The target was YabP, a sporulation protein from Bacillota; the sequence used may represent a single domain. Its binding site lay mainly on β-strands and extended into adjoining loops.

Target sequence: MEDRATKQHKVTLTDREMLDVSGIINVEKFTDENVILETEQGMLDIRGEKMHMKQLNLDGGLIIVEGHIKSLTYSEGTSSKEKGKGFLRNIFK

Starting nanobody: QWQLVESGGGLVQAGGSLRLSCTASGFTFSERTMAWYRQTAGNEREWVAFITSDGLTLYAKSVKGRFTISRDNAKNTVYLQMNSLKPEDTAVYYCATGPRPDTDEDAYDYWGQGTPVTVSS

Predicted starting complex, target first:
């Protein structure tokens, strides 16, 4: 069964302290320094400090993270490979 | 002295249900994140679910839709309702607590002894 793929993926960052992300499929990792989201546009790797989950509605494809946001990075393709085998995937970024 | 005591594990047929409980003492339960992990022999612990102090829940993809985490702050107890059990769910299940929600086990500073669950085919 596929996830609902029709919702728009949108990222709103306010003051680098409030991160509102829509169009998410799943939360792969959540820590106070790293949040990894599965989206229709690829895996989104969020780095920050003192991040906490302010809101989560996976049926609606929404997460709100509060904290100090340092970076947001997308990766393409499958996320199944180990770091040591990431060379070919990095070429396609 | 901080303690976490799991109960409710056992043997169940595939397709069946179990409810695990974890009762806490020695800390302010209502202010902490509670989580369930599981471990099979020879493997690292696998995160199953967490529930934040204000009730937000997150589940591992392998259990989403089948398992439900909940808490009762008046009883200092966190629960894991496990429905539609599969042989792959066979593991020792651990309760853990930490200051914040986290999918990495390193963020959890107190752990229970574990309760074994066996799902027969």
């Amino acid at each position: 069964m596929e996830d609902r793929a029709t919702k728009q993926h949108k990222v709103t960052l306010t003051d680098r302290e409030m991160l509102d992300v829509s169009g998410i499929i799943n939360v792969e990792k959540f820590t106070d320094e790293n949040v990894i989201l599965e989206t229709e546009q690829g895996m989104l790797d969020i780095r920050g400090e003192k991040m906490h989950m302010k809101q989560l509605n996976l049926d609606g494809g929404l997460i709100i993270v509060e904290g100090h946001i340092k970076s947001l990075t997308y990766s393409e393709g499958t996320s199944s490979k180990e770091k040591g085998k990431g060379f070919l995937r990095n070429i396609f970024k | 002295q901080w303690q976490l005591v799991e109960s409710g594990g056992g043997l169940v047929q595939a397709g069946g249900s179990l409810r695990l409980s974890c009762t806490a003492s020695g800390f302010t339960f209502s202010e902490r994140t509670m989580a369930w992990y599981r471990q099979t022999a020879g493997n690292e612990r696998e995160w199953v679910a967490f529930i934040t102090s204000d009730g937000l829940t997150l589940y591992a993809k392998s259990v989403k839709g089948r398992f439900t985490i909940s808490r009762d702050n008046a009883k200092n107890t966190v629960y894991l309702q496990m429905n539609s059990l599969k042989p792959e769910d066979t593991a020792v299940y651990y309760c853990a607590t930490g200051p914040r929600p986290d999918t990495d086990e390193d963020a959890y500073d107190y752990w229970g002894q574990g309760t074994p669950v066996t799902v027969s085919s």

Residues are numbered sequentially along each chain, not by an antibody scheme. In the nanobody's CDR2 loop, F50, L56 and L58 covered target V27, M53, Q55 and L56. CDR3 ran along target K29 to D32, and framework K61 formed a salt bridge with target E38. All mutations were in the nanobody, each set made on the current lead, the best design up to that point. The structures and binding effects were computed and would need experiments to confirm them.

## Mutant 1

F50->T + D102->G ranked far worse than the starting design. F50 had rested against target M53, and D102 in CDR3 against target T31. The mutant had no reliable pose, but losing an aromatic partner for methionine or loosening the loop with glycine could have been costly.

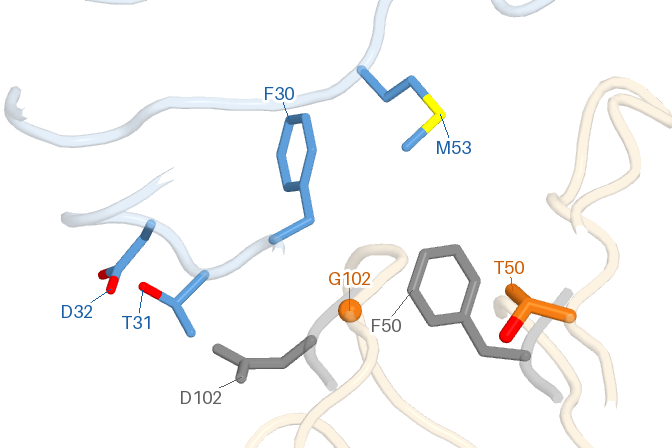
F50->T + D102->G near target F30, T31, D32 and M53, with old side chains gray, new ones orange and target residues blue. Throughout, dashed lines are the polar contacts of just the one model drawn; the description keeps to bonds found in a majority of the models.

## Mutant 2

T57->S + P101->Y was predicted to diminish binding. CDR2 position 57 only grazed target L56 with either side chain. In CDR3, proline had brushed target F30, whereas tyrosine lay against F30, H52 and M53 and hydrogen-bonded to the M53 backbone. These added contacts did not explain the decline.

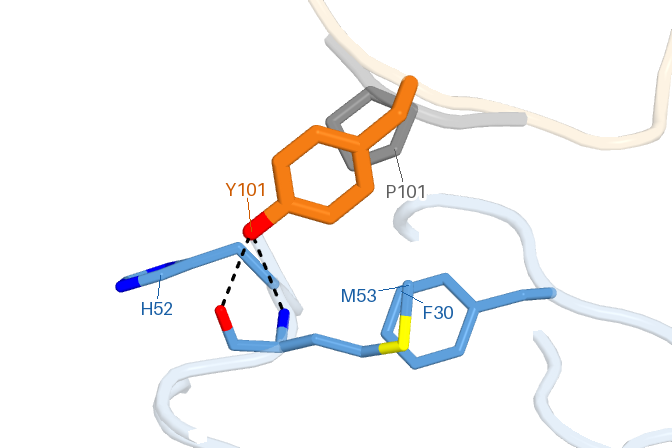
P101->Y beside target F30, H52 and M53.

## Mutant 3

With F50->V + T103->E, predicted binding diminished sharply. T103 in CDR3 had contacted target K29 and F30, pairing backbone to backbone with F30 and also hydrogen-bonding to that backbone through its side chain. No dependable pose emerged; glutamate may have fitted this strand edge poorly, and valine may have fallen short of target M53.

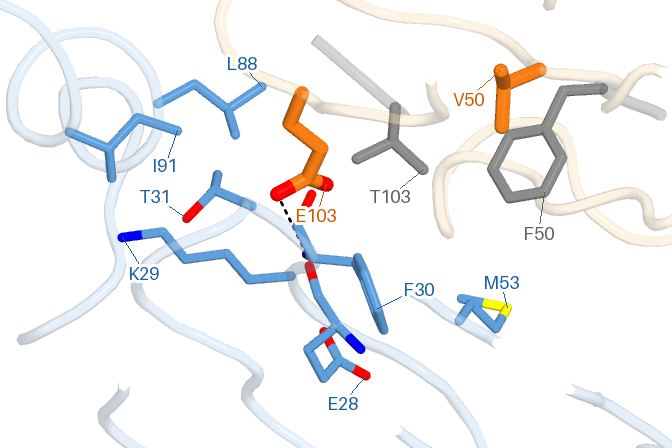
F50->V + T103->E near target K29, F30 and M53.

## Mutant 4

The CDR3 pair R100->H + D104->N ranked worse. R100 had formed a salt bridge with target D32, and D104 had leaned on target T31. Both mutations removed a charge, but the mutant's placement was uncertain and their effects could not be separated.

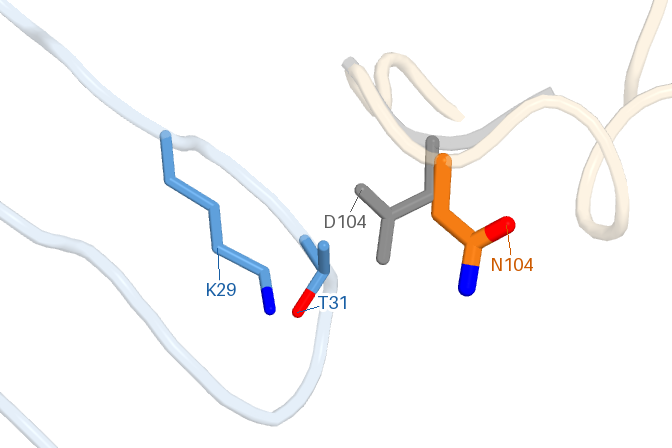
D104->N overlaid on the earlier design's pose, beside target K29 and T31.

## Mutant 5

D102->Y + T103->Y was predicted to diminish binding greatly. The original short side chains had sat close against target K29, F30 and T31. Adjacent aromatic rings may have crowded this stretch and disrupted the hydrogen bonds to F30, although no trustworthy pose was available to show it.

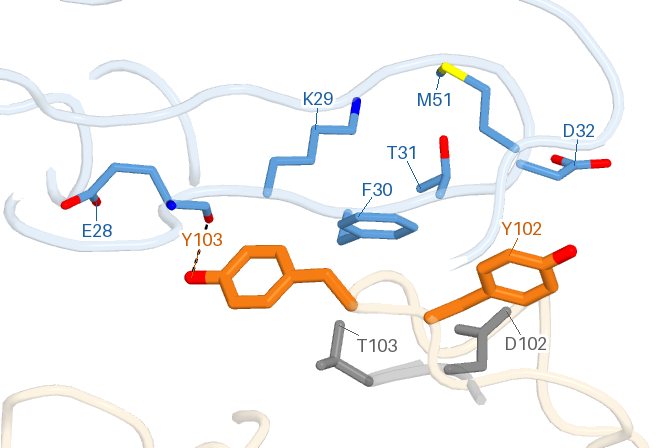
D102->Y + T103->Y near target K29, F30, T31 and D32.

## Mutant 6

In CDR2, F50->R + L58->V ranked much worse and could not be placed reliably. F50 had covered target M53, and L58 target V27 and L56. A charge and a shorter side chain were plausibly poor matches for this hydrophobic patch.

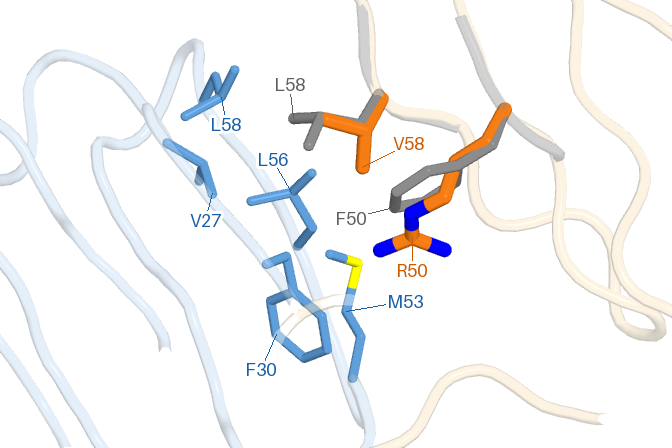
F50->R + L58->V overlaid on the earlier design's pose, near target V27, M53 and L56.

## Mutant 7

D102->S + E105->A + D106->S was predicted to boost binding and became the current lead. D102 had contacted target T31 while holding its negative charge near target D32; serine only skimmed F30 and T31. Positions 105 and 106 had no persistent target contact before or after. A less acidic CDR3 may have eased repulsion, though no single mutation could be credited.

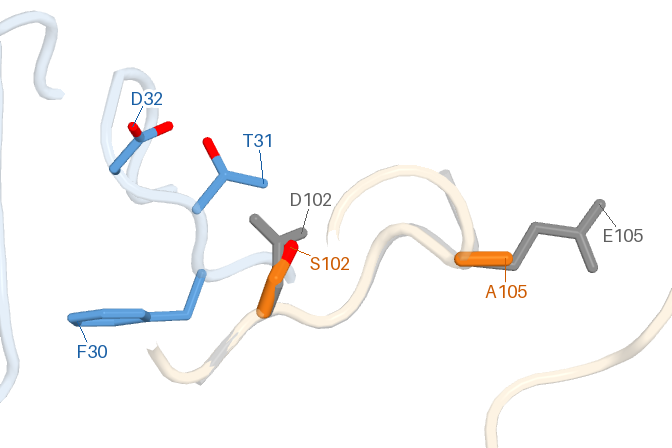
D102->S + E105->A with target F30, T31 and D32.

## Mutant 8

R100->K + S102->N ranked worse than the new lead. Asparagine settled against target T31, but lysine did not keep the salt bridge to target D32 despite its positive charge. Nanobody L56 also lost contact with target Q55, and these losses may have outweighed the gain.

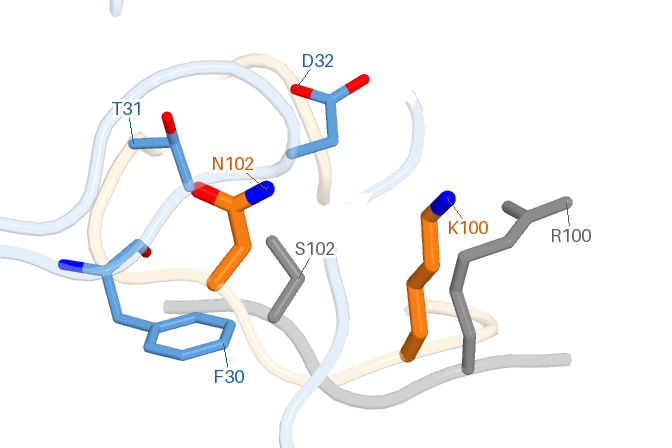
R100->K + S102->N near target F30, T31 and D32.

## Mutant 9

For L56->N + L58->Y + R100->H, a large drop in binding was predicted. In the lead, L56 had lain across target M53, K54 and Q55, L58 had met target V27, and R100 had paired with target D32. Polar asparagine or bulky tyrosine may have spoiled the leucines' packing, but the pose was too uncertain to tell.

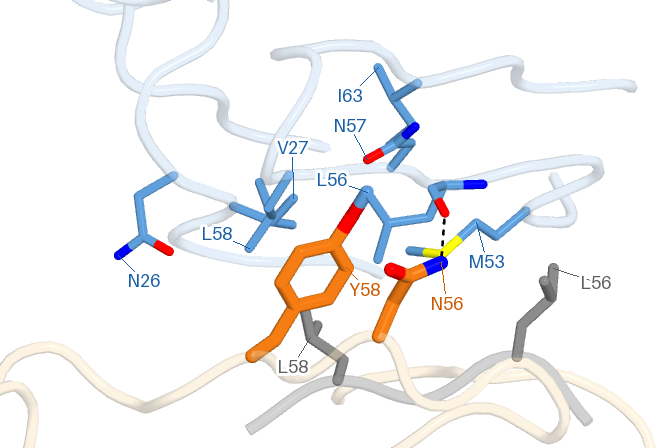
L56->N + L58->Y near target V27, M53 and L56.

## Mutant 10

L56->M + T103->Q ranked worse. Methionine kept the leucine's contacts and also reached target L56. Glutamine preserved backbone pairing with target F30 but lost threonine's packing and additional hydrogen bond there, and the salt bridge from R100 to target D32 disappeared. The cost therefore may have arisen in CDR3.

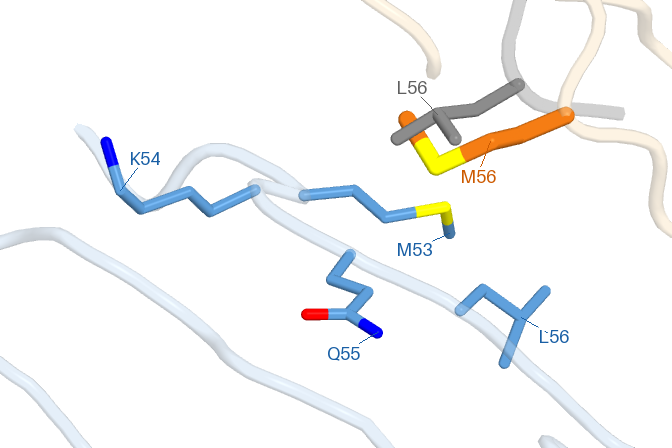
L56->M beside target M53, K54, Q55 and L56.

## Mutant 11

L56->K + L58->T + T103->V was predicted to diminish binding severely and gave no credible pose. The leucines facing target M53 and V27 became charged or polar. Valine kept threonine's shape but lacked a hydroxyl for the target F30 backbone, so either loop could have suffered.

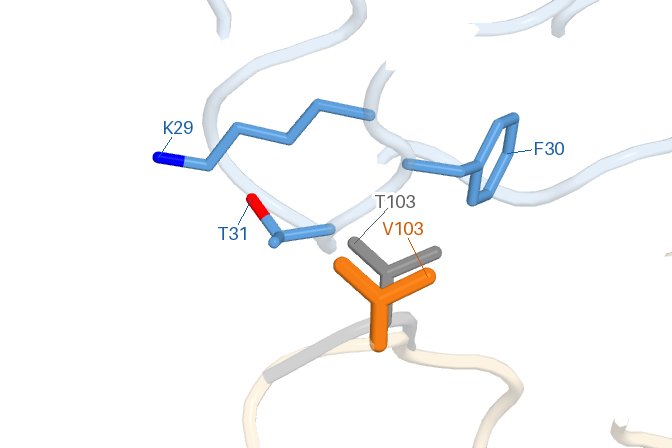
T103->V overlaid on the earlier design's pose, beside target K29, F30 and T31.

## Mutant 12

R100->H + P101->A ranked better and was carried forward as the current lead. Histidine gave up the salt bridge to target D32 and made no lasting contact, while alanine lightly touched target F30. Neighbouring S102 gained a hydrogen bond to the F30 backbone, suggesting that the pair let CDR3 settle more favorably against the strand.

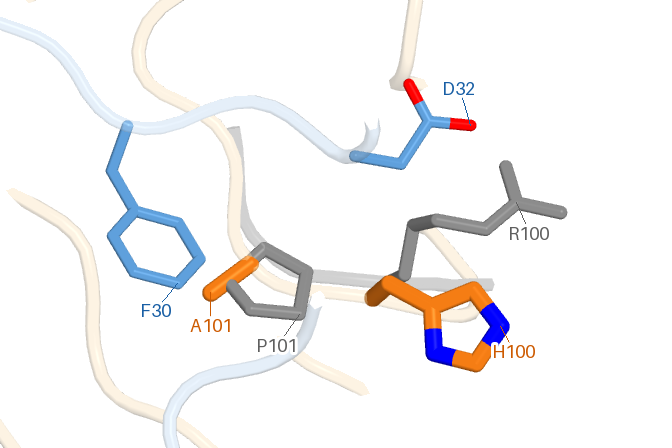
R100->H + P101->A near target F30 and D32.

## Mutant 13

T57->Y + S102->V ranked far worse than that lead. Tyrosine, like threonine, scarcely reached target L56. Valine rested on target T31 but lost serine's hydrogen bond to the F30 backbone, a plausible source of the decline.

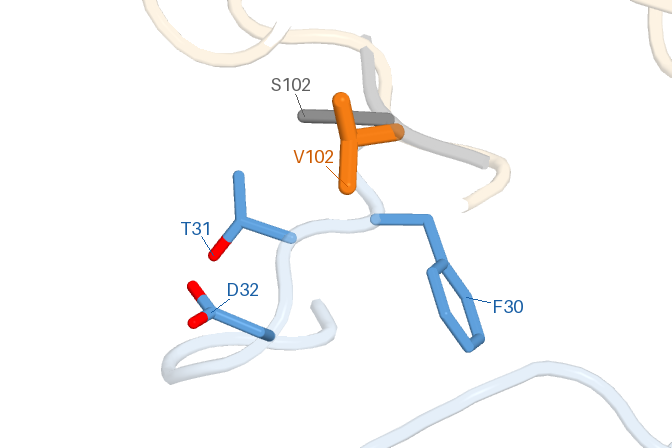
S102->V beside target F30, T31 and D32.

## Mutant 14

After D54->S + T103->I + D104->S, predicted binding was greatly diminished. D54 in CDR2 had made no stable contact, whereas T103 had bonded to target F30 and D104 had met target T31. Loss of the threonine hydroxyl was again a possible cause, although the complex could not be modelled with confidence.

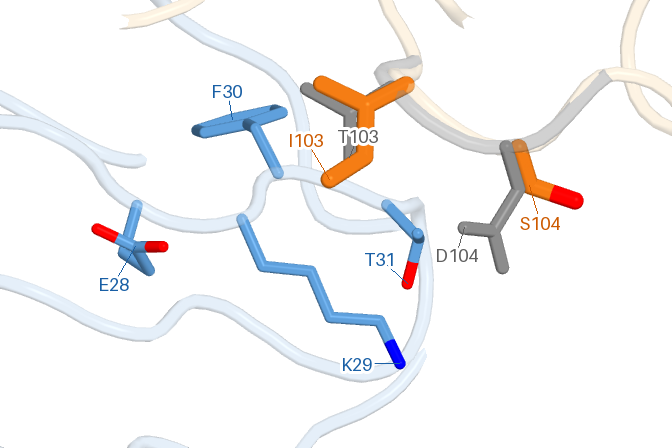
T103->I + D104->S overlaid on the earlier design's pose, near target K29, F30 and T31.

## Mutant 15

F50->L + A101->L + S102->Y ranked much worse, and the pose shifted. L101 met target F30 and M53, while Y102 spread over target F30 to D32 and bonded to the backbone of M51 instead of F30. Nanobody L56 reached target L56, and framework K64 bonded to the target I25 backbone. These gains apparently did not offset the lost serine bond and the separation of position 50 from target M53.

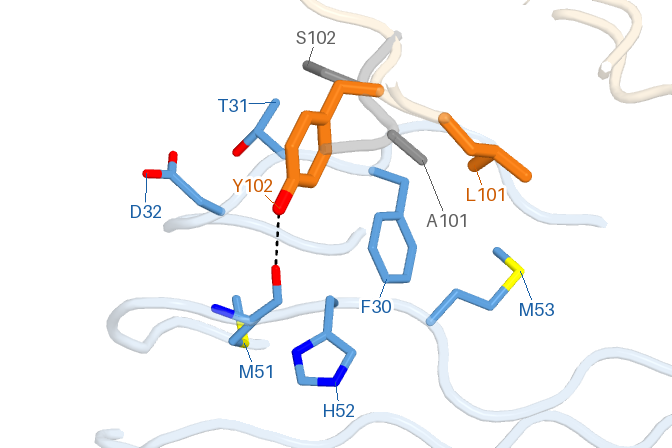
A101->L + S102->Y near target F30, T31, D32, M51 and M53.

## Mutant 16

L56->I + T57->I was predicted to boost binding, making this mutant the current lead. I56 retained contact with target M53 and Q55 and added target L56, which position 57 still only grazed. The isoleucines may have fitted CDR2 more closely to the hydrophobic patch, though neither was tested alone.

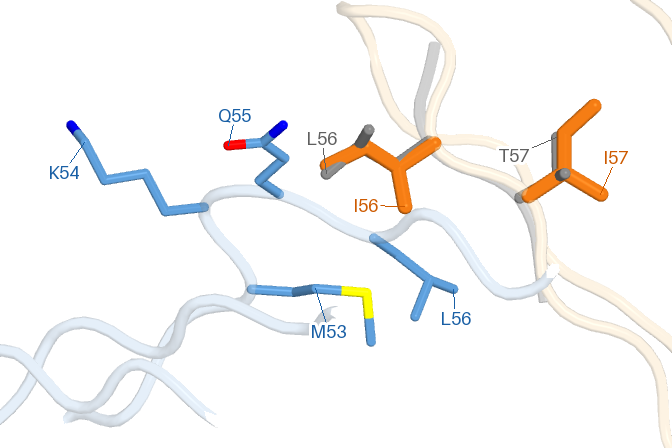
L56->I + T57->I beside target M53, K54, Q55 and L56.

## Mutant 17

I56->V + T103->D + D104->E ranked far worse than the updated lead. Valine exchanged contact with target L56 for K54. D103 kept the hydrogen bonds to target F30 but no longer packed against K29 or F30, and S102 lost its bond to F30. A new salt bridge from E104 to target K29 evidently did not compensate.

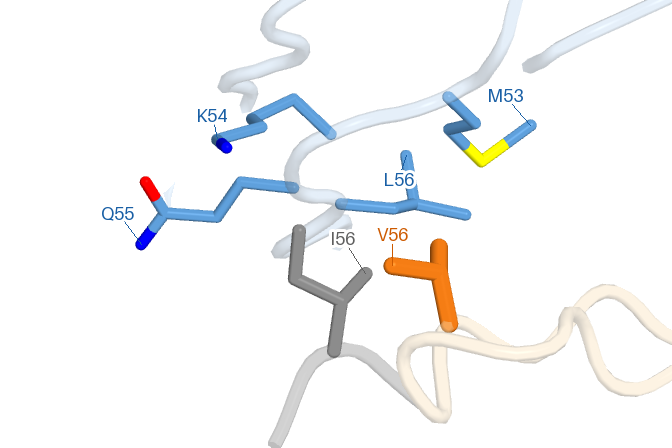
I56->V beside target M53, K54, Q55 and L56.

## Mutant 18

A101->L + T103->S + D104->S was predicted to diminish binding steeply. Both serines preserved their predecessors' contacts. L101 pressed against target F30 and M53 while nanobody F50 lost M53, suggesting that the larger side chain displaced the aromatic ring from its partner.

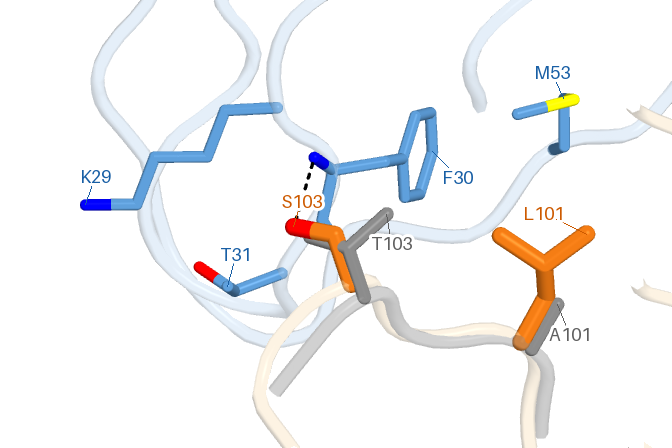
A101->L + T103->S near target K29, F30, T31 and M53.

## The final design and the target's preferences

Mutant 16 was the best design overall and ranked far better than the start. It carried L56->I + T57->I + R100->H + P101->A + D102->S + E105->A + D106->S, and its interface was predicted with confidence.

Final nanobody: QWQLVESGGGLVQAGGSLRLSCTASGFTFSERTMAWYRQTAGNEREWVAFITSDGIILYAKSVKGRFTISRDNAKNTVYLQMNSLKPEDTAVYYCATGPHASTDASAYDYWGQGTPVTVSS

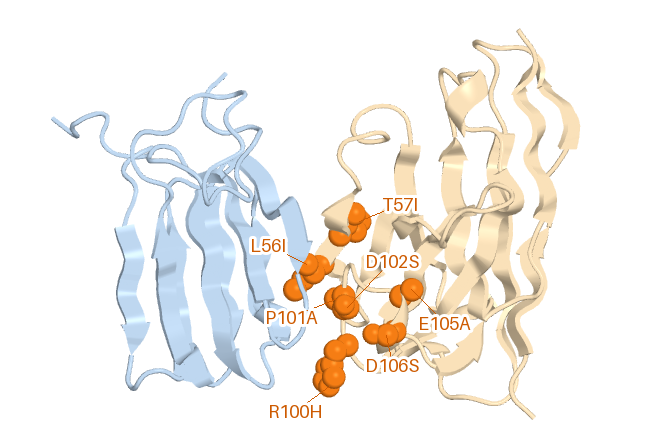
The final complex, with the target pale blue, the nanobody pale orange and side chains that differ from the start as orange spheres.

The predictions favored a hydrophobic CDR2 face: aromatic F50 on target M53, I56 across target M53, Q55 and L56, and L58 on target V27 and L56. In CDR3, they favored small hydroxyl-bearing residues, with S102 and T103 hydrogen-bonded to the target F30 backbone and T103 also packed against K29 and F30. A small residue at 101 and fewer acidic side chains accompanied the gains. The salt bridge to target D32 was dispensable, and H100 lay against target H52 in the final model.

Because mutations were always combined, these preferences remained inferences. Still, every mutant that replaced nanobody F50, L58 or T103 ranked worse. The predictions favored keeping those residues and avoiding bulky side chains at 101 and 102, as well as polar or charged ones over the target's hydrophobic patch.